The target is a polymerase beta nucleotidyltransferase domain-containing protein from Chloroflexota, possibly a single domain of it. Its site combines helical surface with neighbouring strands and a loop.

Target sequence: MQRMSQSSFEQELGHTLEGVRRYHPLRVILFGSFARGDYHAASDVDLVIIKDTDRPFVERIGDVPALCNYAIPLEPLVYTPQEIEQMILRNNPFIEQVLREGKVIYES

Starting nanobody: QVQLVESGGGLVRTGGSLRLSCAASGSTSSIDIAKWYRQAPGLQREWIATISVEGNINYASSVEGRFTGSRENEETVYLYLNNLEPEDTAVYYCEVYFEAYLAFYWGQGTQVTVSS

The predicted pose of the binder on its target:
């Protein structure tokens, strides 16, 4: 079994947060394998970002990586507060699990 | 600190009714979404109703037509349980979402026991 070390993960997260702060989000939530300490799943999107923005959802995928100074793949999911509310109203299992079990790693 | 308190549970006979209450305290913001769940012993927690800020309400099929949600005010919601059956016996929980905090808050639950 291959695992990224905790210190290597914390370094990568620190670099990600530097870029994320320049994005000025309302909240950033670490979810999934990274939140559980399973660093082997680093290729999947494990960040959910809540941000006030008028940009269409599919265009947001590039906004955070453009502000980051690191080489690892990062495809965070970015939602507006209104989109989060609508997903909760529809019992969206992904967003509800993120909000209940995710680790908040940044809040404005 | 926001705290949620469910109340209104109790012992009731089959066919009876109860009104459950979920009240938030310590918040300067309104509840944006309230959800009701229940959990019977040995079973997984079951979603039963969602109440939006606009007053729209969705129900699980297991309780539709028997349970009615309502919003009393910015800090309190109700769940009316009608035509209760022994299978409705459970601890009932309220979970609320505050957009101002971008977070869920969860109460301790209130016990509903339906005797035959």
């Amino acid at each position: 079994m291959q695992r990224m070390s905790q210190s290597s993960f914390e370094q990568e997260l620190g670099h990600t947060l530097e870029g994320v702060r320049r994005y000025h989000p309302l909240r950033v939530i670490l979810f999934g394998s990274f939140a559980r300490g399973d660093y082997h799943a680093a290729s999947d999107v494990d960040l959910v970002i809540i941000k006030d923005t008028d940009r269409p959802f599919v265009e947001r995928i590039g906004d955070v990586p453009a502000l980051c100074n690191y080489a690892i793949p990062l495809e965070p999911l970015v939602y507006t507060p209104q989109e989060i509310e609508q997903m909760i109203l529809r019992n969206n299992p992904f967003i509800e699990q993120v909000l209940r079990e995710g680790k908040v790693i940044y809040e404005s | 600190q926001v705290q949620l308190v469910e109340s209104g549970g109790g012992l009731v006979r089959t066919g009876g009714s109860l009104r459950l209450s979920c009240a938030a305290s310590g918040s300067t913001s309104s509840i944006d979404i309230a959800k009701w769940y229940r959990q019977a012993p040995g079973l997984q927690r079951e979603w039963i109703a969602t109440i939006s800020v606009e007053g729209n309400i969705n129900y699980a099929s297991s309780v539709e037509g028997r349970f009615t949600g309502s919003r009393e005010n910015e800090e309190t919601v109700y769940l009316y349980l009608n035509n209760l059956e022994p299978e409705d016996t459970a601890v009932y929980y309220c979970e609320v979402y505050f957009e101002a905090y971008l977070a869920f808050y969860w109460g301790q639950g209130t016990q509903v026991t339906v005797s035959s």

Numbering runs sequentially along each chain, without an antibody scheme. All structures and outcomes here are computed, and none has been tested experimentally.

The target presents hydrophobic Ile84, Ile88, Leu89 and Leu99 among charged Glu85, Glu96 and Arg100, with Arg27 and Ile50 on the strands. The nanobody meets them mainly through CDR1 (including positions 32–35) and CDR3 (including 95–104). Each trial edits the parent sequence, meaning the best design so far. Edited residues always belong to the binder, and their contact partners to the target.

Trial 1 makes Tyr97→Phe/Glu99→Arg. Tyr97 rests on target Ile84 and Ile88, while Glu99 lies near the similarly charged Glu85. What happens to predicted binding is that it goes up, and both edits are kept. Phe97 adds contact with Glu85 and Leu99, and Arg99 forms a salt bridge with Glu85 while touching Pro81 and Gln82. Turning repulsion into attraction probably helps, though neither edit is tested alone.

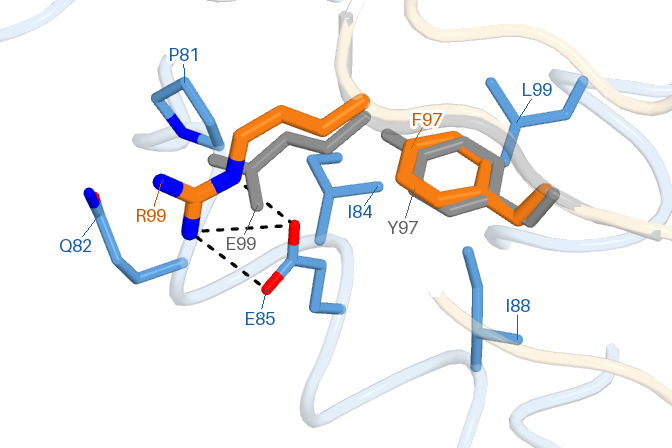
Tyr97→Phe/Glu99→Arg near target Ile84, Glu85 and Ile88, with old side chains gray, new ones orange and target residues blue. The close-ups each come from a single predicted structure, whose polar contacts are dashed; the discussion ignores those that don't recur across predictions.

Trial 2 makes Ile33→Met/Phe97→Leu. Ile33 lies against target Glu85, Ile88 and Leu89, and Phe97 against Ile84, Glu85, Ile88 and Leu99. Once these edits are introduced, the modelled interaction weakens sharply. No reliable binding orientation emerges. Both replacements are hydrophobic, which suggests that shape also matters around Ile88.

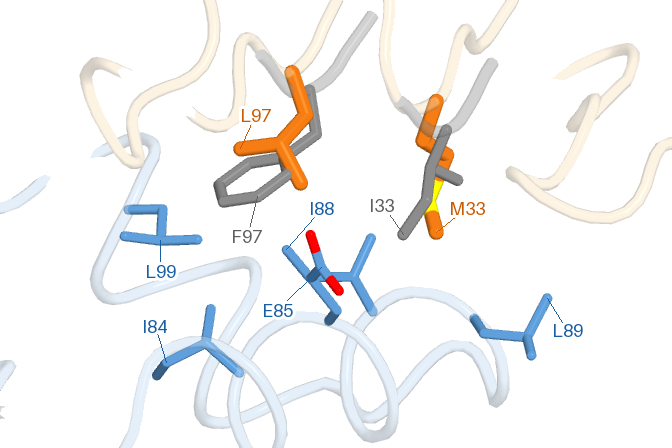
Ile33→Met/Phe97→Leu beside target Ile84, Ile88 and Leu89.

Trial 3 makes Ser52→Asn/Tyr101→Glu. Ser52, in CDR2, touches target Leu89, and Tyr101 hydrogen-bonds through its backbone to Arg27. Think of this pair as a downgrade to predicted binding. Both contacts survive, but binder Phe97 loses Ile84, Glu85 and Leu99, so the cost may be indirect.

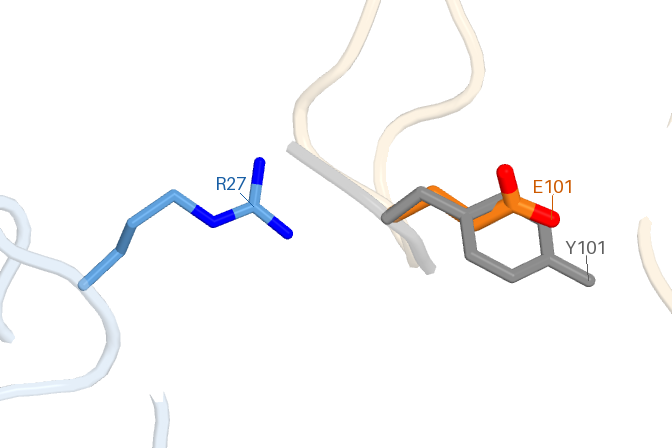
Tyr101→Glu beside target Arg27.

Trial 4 makes Arg99→Leu/Tyr101→Arg/Phe104→Val. Arg99 pairs with target Glu85, Tyr101 bonds to Arg27, and Phe104 covers Ile88, Glu96, Leu99 and Arg100. Predicted binding goes down steeply. Arg101 keeps the backbone bond, but binder Leu99 merely rests against Glu85, and Val104 reaches only target Leu99. The lost charge pair and reduced coverage are likely causes.

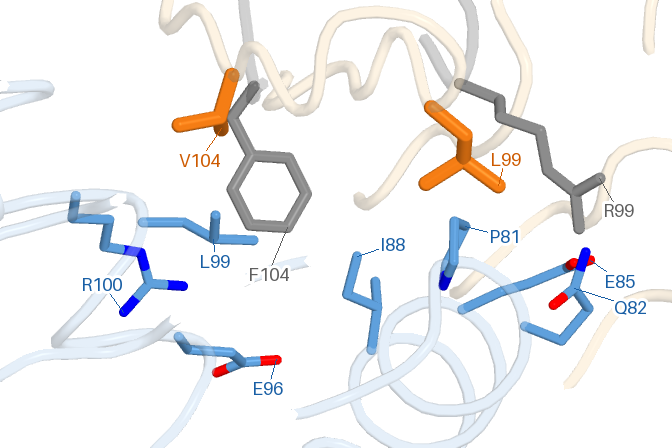
Arg99→Leu/Phe104→Val with target Glu85, Ile88, Glu96 and Leu99.

Trial 5 makes Thr28→Ser/Phe97→Tyr. Thr28, in CDR1, has no stable partner, while Phe97 sits on target Ile84, Glu85, Ile88 and Leu99. With these edits the modelled interaction strengthens, and both enter the parent sequence. Ser28 remains free and Tyr97 touches the same residues. Binder Asp32 no longer sits close to Glu85, which may ease repulsion, but the contacts explain little else.

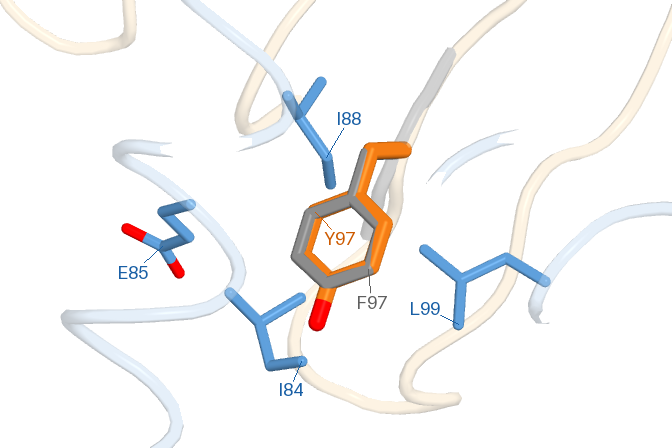
Phe97→Tyr against target Ile84, Glu85, Ile88 and Leu99.

Trial 6 makes Tyr97→Gln/Phe104→Gly, replacing rings that both lie on target Ile88 and Leu99. Think of this as a severe downgrade to expected binding. The nanobody docks differently, and neither new residue holds a lasting contact. A polar amide and a glycine presumably leave the hydrophobic patch uncovered.

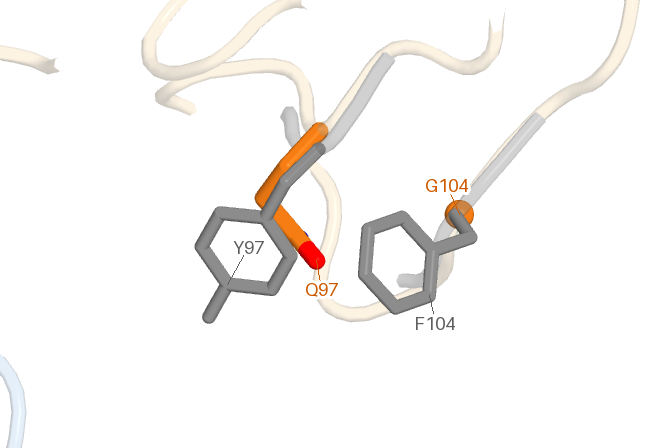
Tyr97→Gln/Phe104→Gly, with the parent laid onto the variant's pose and no target residue near enough to draw.

Trial 7 makes Ile33→Arg/Glu95→Tyr/Leu102→Phe. Ile33 touches target Glu85, Ile88 and Leu89, Glu95 forms a salt bridge with Arg100, and Leu102 rests on Arg27 and Ile50. What happens to computed binding is that it goes down. The nanobody repositions, with Arg33 grazing Val58, Tyr95 meeting Glu75, and Phe102 lying on Phe57, Tyr79, Glu83 and Met87. Placing a charge by Ile88 while removing the partner of Arg100 may disfavor the original orientation.

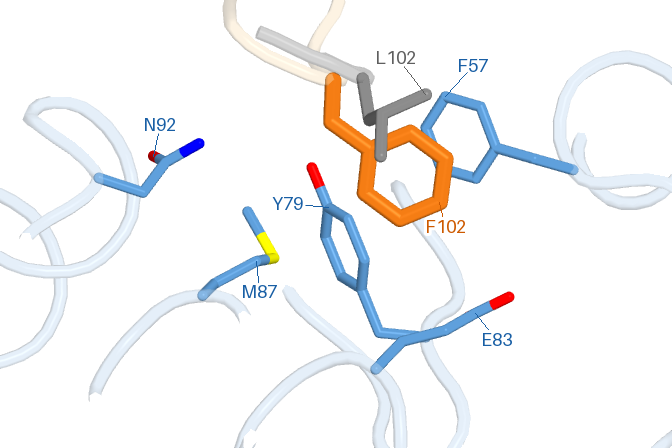
Leu102→Phe near target Phe57, Tyr79 and Met87, with the parent laid onto the variant's pose.

Trial 8 makes Asn58→Lys/Tyr101→Arg/Leu102→Phe. Asn58, in CDR2, has no stable partner, Tyr101 bonds to target Arg27, and Leu102 touches Arg27 and Ile50. The modelled interaction persists essentially unaltered, and the parent sequence stays. Lys58 brushes Leu89, Arg101 retains the backbone bond, and Phe102 extends to Leu26 and Pro81. Arg101 and Phe102 thus seem tolerated, pointing to their companion edits in trials 4 and 7.

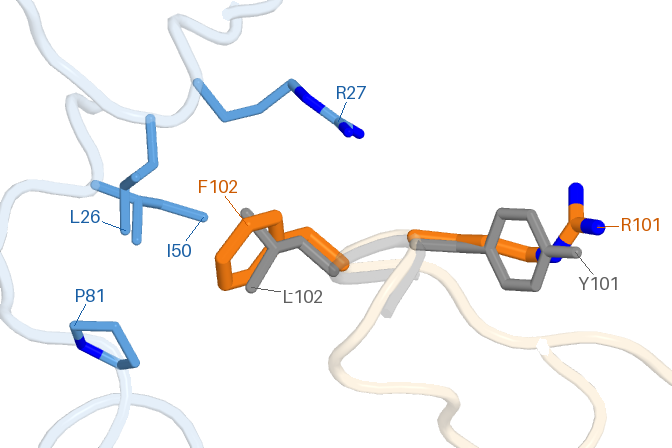
Tyr101→Arg/Leu102→Phe with target Leu26, Arg27, Ile50 and Pro81.

Trial 9 makes Ile33→Val/Phe104→Trp. Ile33 contacts target Glu85, Ile88 and Leu89, and Phe104 contacts Ile88, Glu96 and Leu99. The pair is a large downgrade to predicted binding, and the complex cannot be placed with confidence. Valine may leave a gap, or tryptophan may be too bulky.

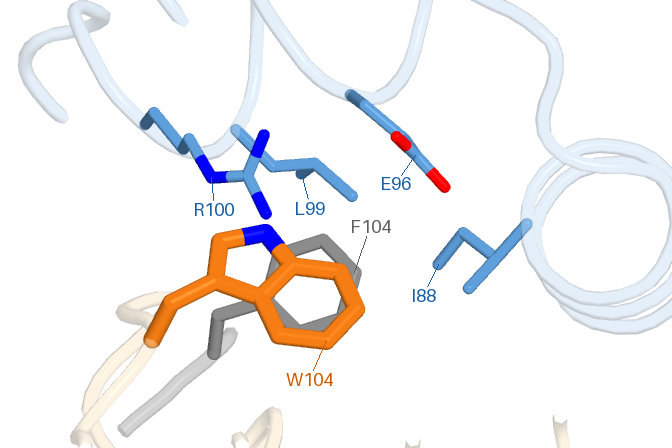
Phe104→Trp near target Ile88, Glu96, Leu99 and Arg100.

Trial 10 makes Tyr97→Phe/Leu102→Tyr/Phe104→Met. Tyr97 and Phe104 share target Ile88 and Leu99, while Leu102 lies on Arg27 and Ile50. Predicted binding goes up, and all three edits are carried forward. Phe97 narrows its contact to Ile88 and Leu99, and Tyr102 keeps Arg27 and Ile50, although binder Tyr101 loses its bond to Arg27. Met104 touches Glu96 and Leu99 and gains a backbone-to-backbone hydrogen bond with the latter. Flexible methionine may let the chains settle closer, but its contribution is not isolated.

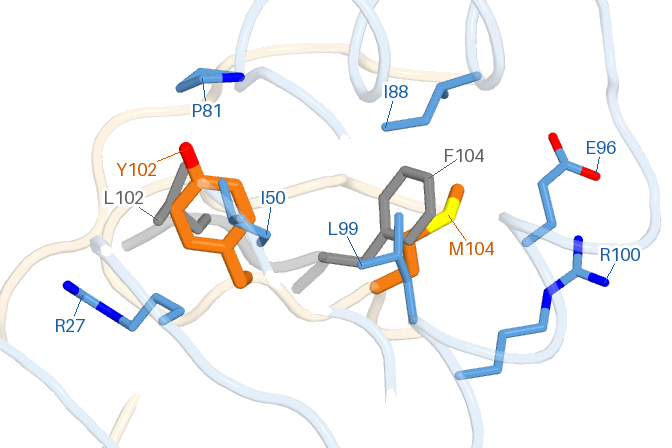
Leu102→Tyr/Phe104→Met with target Arg27, Ile50, Glu96 and Leu99.

Trial 11 makes Ser28→Ile/Ile57→Glu, in CDR1 and CDR2, where neither residue steadily touches the target. Once they are introduced, the computed interaction weakens. The replacements also lack stable partners, yet binder Met104 loses its backbone bond and Lys35 its packing on target Ile88. An indirect shift of the loops is plausible.

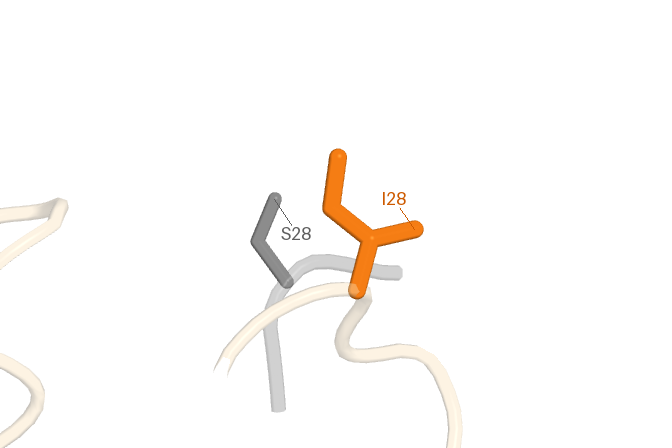
Ser28→Ile, with no target residue near enough to draw.

Trial 12 makes Lys35→Arg/Phe97→Tyr. Lys35 hydrogen-bonds to target Asn91 and the Ile88 backbone and pairs with Glu96, while Phe97 covers Ile88 and Leu99. Think of these edits as a downgrade to predicted binding. Arg35 keeps those bonds but lies near positively charged Arg100, and Tyr97 adds Ile84. Since tyrosine was accommodated earlier, the bulkier arginine is the likelier cause.

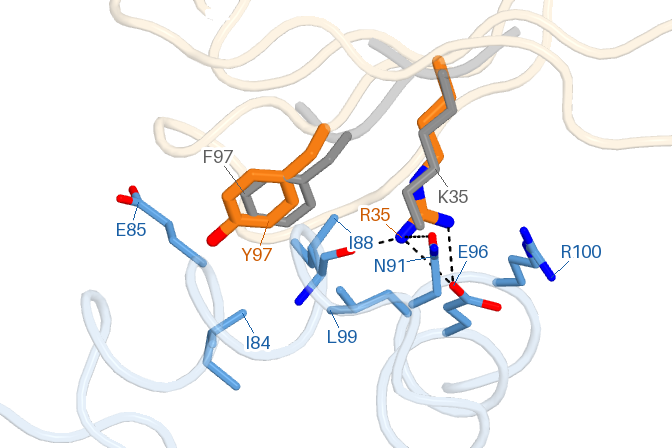
Lys35→Arg/Phe97→Tyr with target Ile88, Asn91, Glu96 and Arg100.

Trial 13 makes Ile33→Leu/Ser52→Asn. Ile33 rests on target Glu85, Ile88 and Leu89, and Ser52 just reaches Leu89. What happens to expected binding is that it goes down. Leu33 loses Leu89, which Asn52 only skims. Isoleucine's branching may fit better, although Asn52 also appeared in unfavorable trial 3.

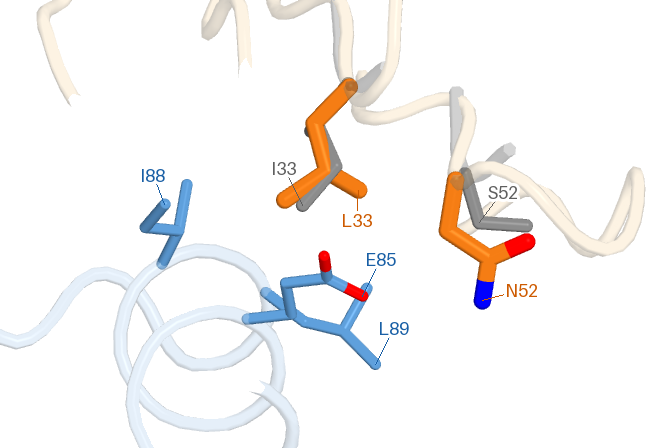
Ile33→Leu/Ser52→Asn beside target Glu85, Ile88 and Leu89.

Trial 14 makes Asp32→Tyr/Glu95→Gln. Asp32 sits near the like charge of target Glu85, and Glu95 pairs with Arg100. With these edits the modelled interaction weakens. Tyr32 grazes Glu85, and neutral Gln95 grazes Glu96 but forms no salt bridge. Binder Tyr37 also loses its hydrogen bond to Arg100, and Arg99 its bridge to Glu85. These losses probably outweigh any relief of repulsion.

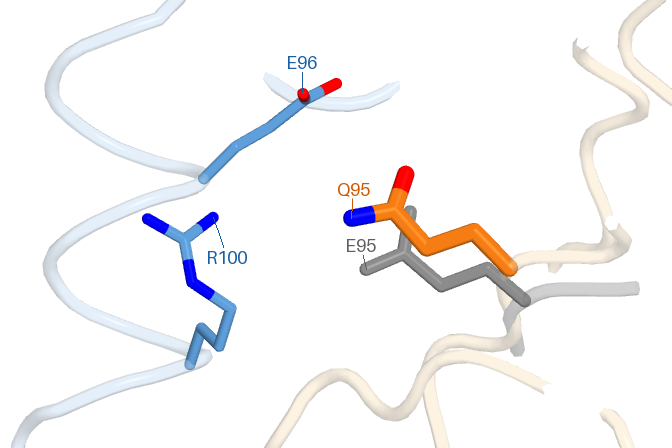
Glu95→Gln near target Glu96 and Arg100.

Trial 15 makes Ser52→Leu/Phe97→Ser/Tyr102→Ile. Ser52 brushes target Leu89, Phe97 covers Ile88 and Leu99, and Tyr102 lies on Arg27 and Ile50. This set is a major downgrade to computed binding and yields no dependable arrangement. Exchanging the ring at 97 for a small polar group is a likely contributor.

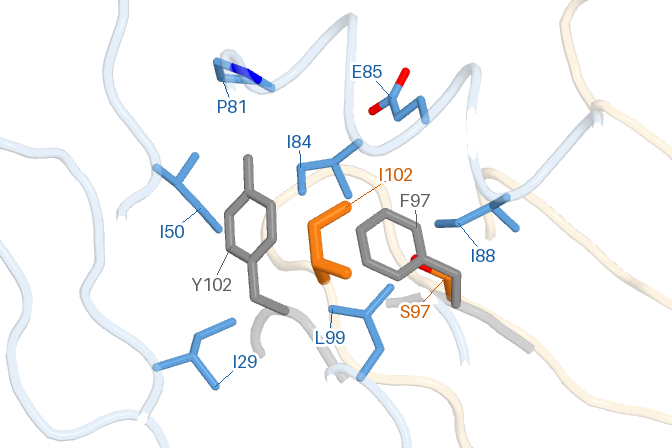
Phe97→Ser/Tyr102→Ile near target Ile50, Ile88 and Leu99, with the variant laid onto the parent's pose.

Trial 16 makes Phe97→Asn/Met104→Lys. Phe97 contacts target Ile88 and Leu99, and Met104 contacts Glu96 and Leu99. Predicted binding falls drastically, with no trustworthy placement of the nanobody. An amide and a charged amine would probably be costly to bury against this nonpolar patch.

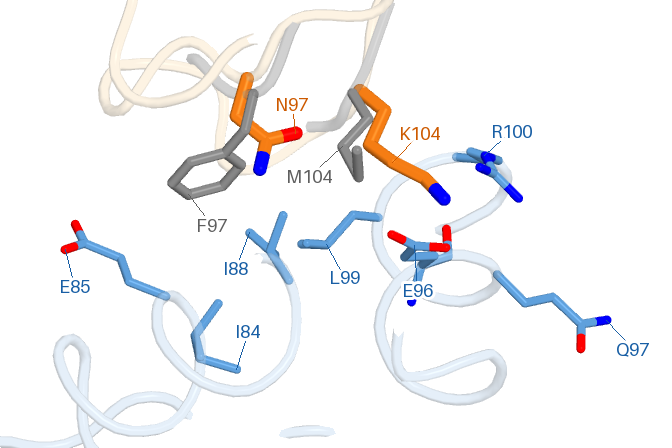
Phe97→Asn/Met104→Lys near target Ile88, Glu96 and Leu99, with the variant laid onto the parent's pose.

The best design comes from trial 10 and differs from the start by Thr28→Ser/Tyr97→Phe/Glu99→Arg/Leu102→Tyr/Phe104→Met. It is predicted to bind far better than the starting nanobody, with a confidently modelled interface.

Final sequence: QVQLVESGGGLVRTGGSLRLSCAASGSSSSIDIAKWYRQAPGLQREWIATISVEGNINYASSVEGRFTGSRENEETVYLYLNNLEPEDTAVYYCEVFFRAYYAMYWGQGTQVTVSS

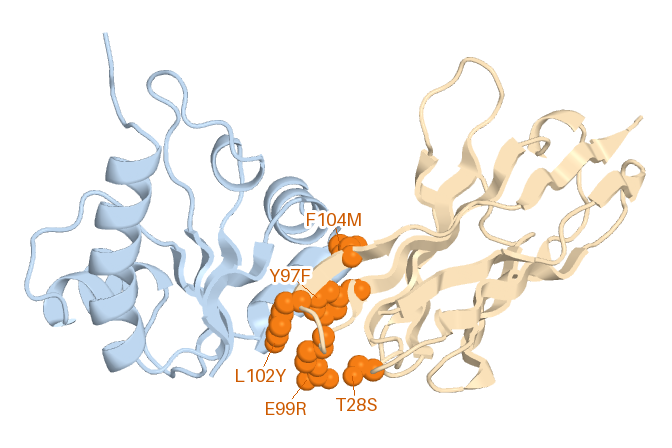
The whole final complex, with the target pale blue, the binder pale orange and side chains that differ from the start as orange spheres.

The predictions favor a binder that covers the target's hydrophobic patch and complements the charges around it. The patch at Ile88, Leu89 and Leu99 is best served by binder Ile33, Phe or Tyr at 97, and Met or Phe at 104. Around it, binder Arg99 pairs with target Glu85, Lys35 with Glu96, and Glu95 with Arg100, supported by framework Tyr37 at Arg100 and Trp47 at Asn91. Binder position 102 accepts Leu, Phe or Tyr against target Arg27 and Ile50.

Although the edits were always tested in groups, the predictions argue against removing the ring at binder position 97, replacing Ile33, placing small, charged or very bulky residues at 104, enlarging Lys35, or neutralizing Glu95 or Arg99.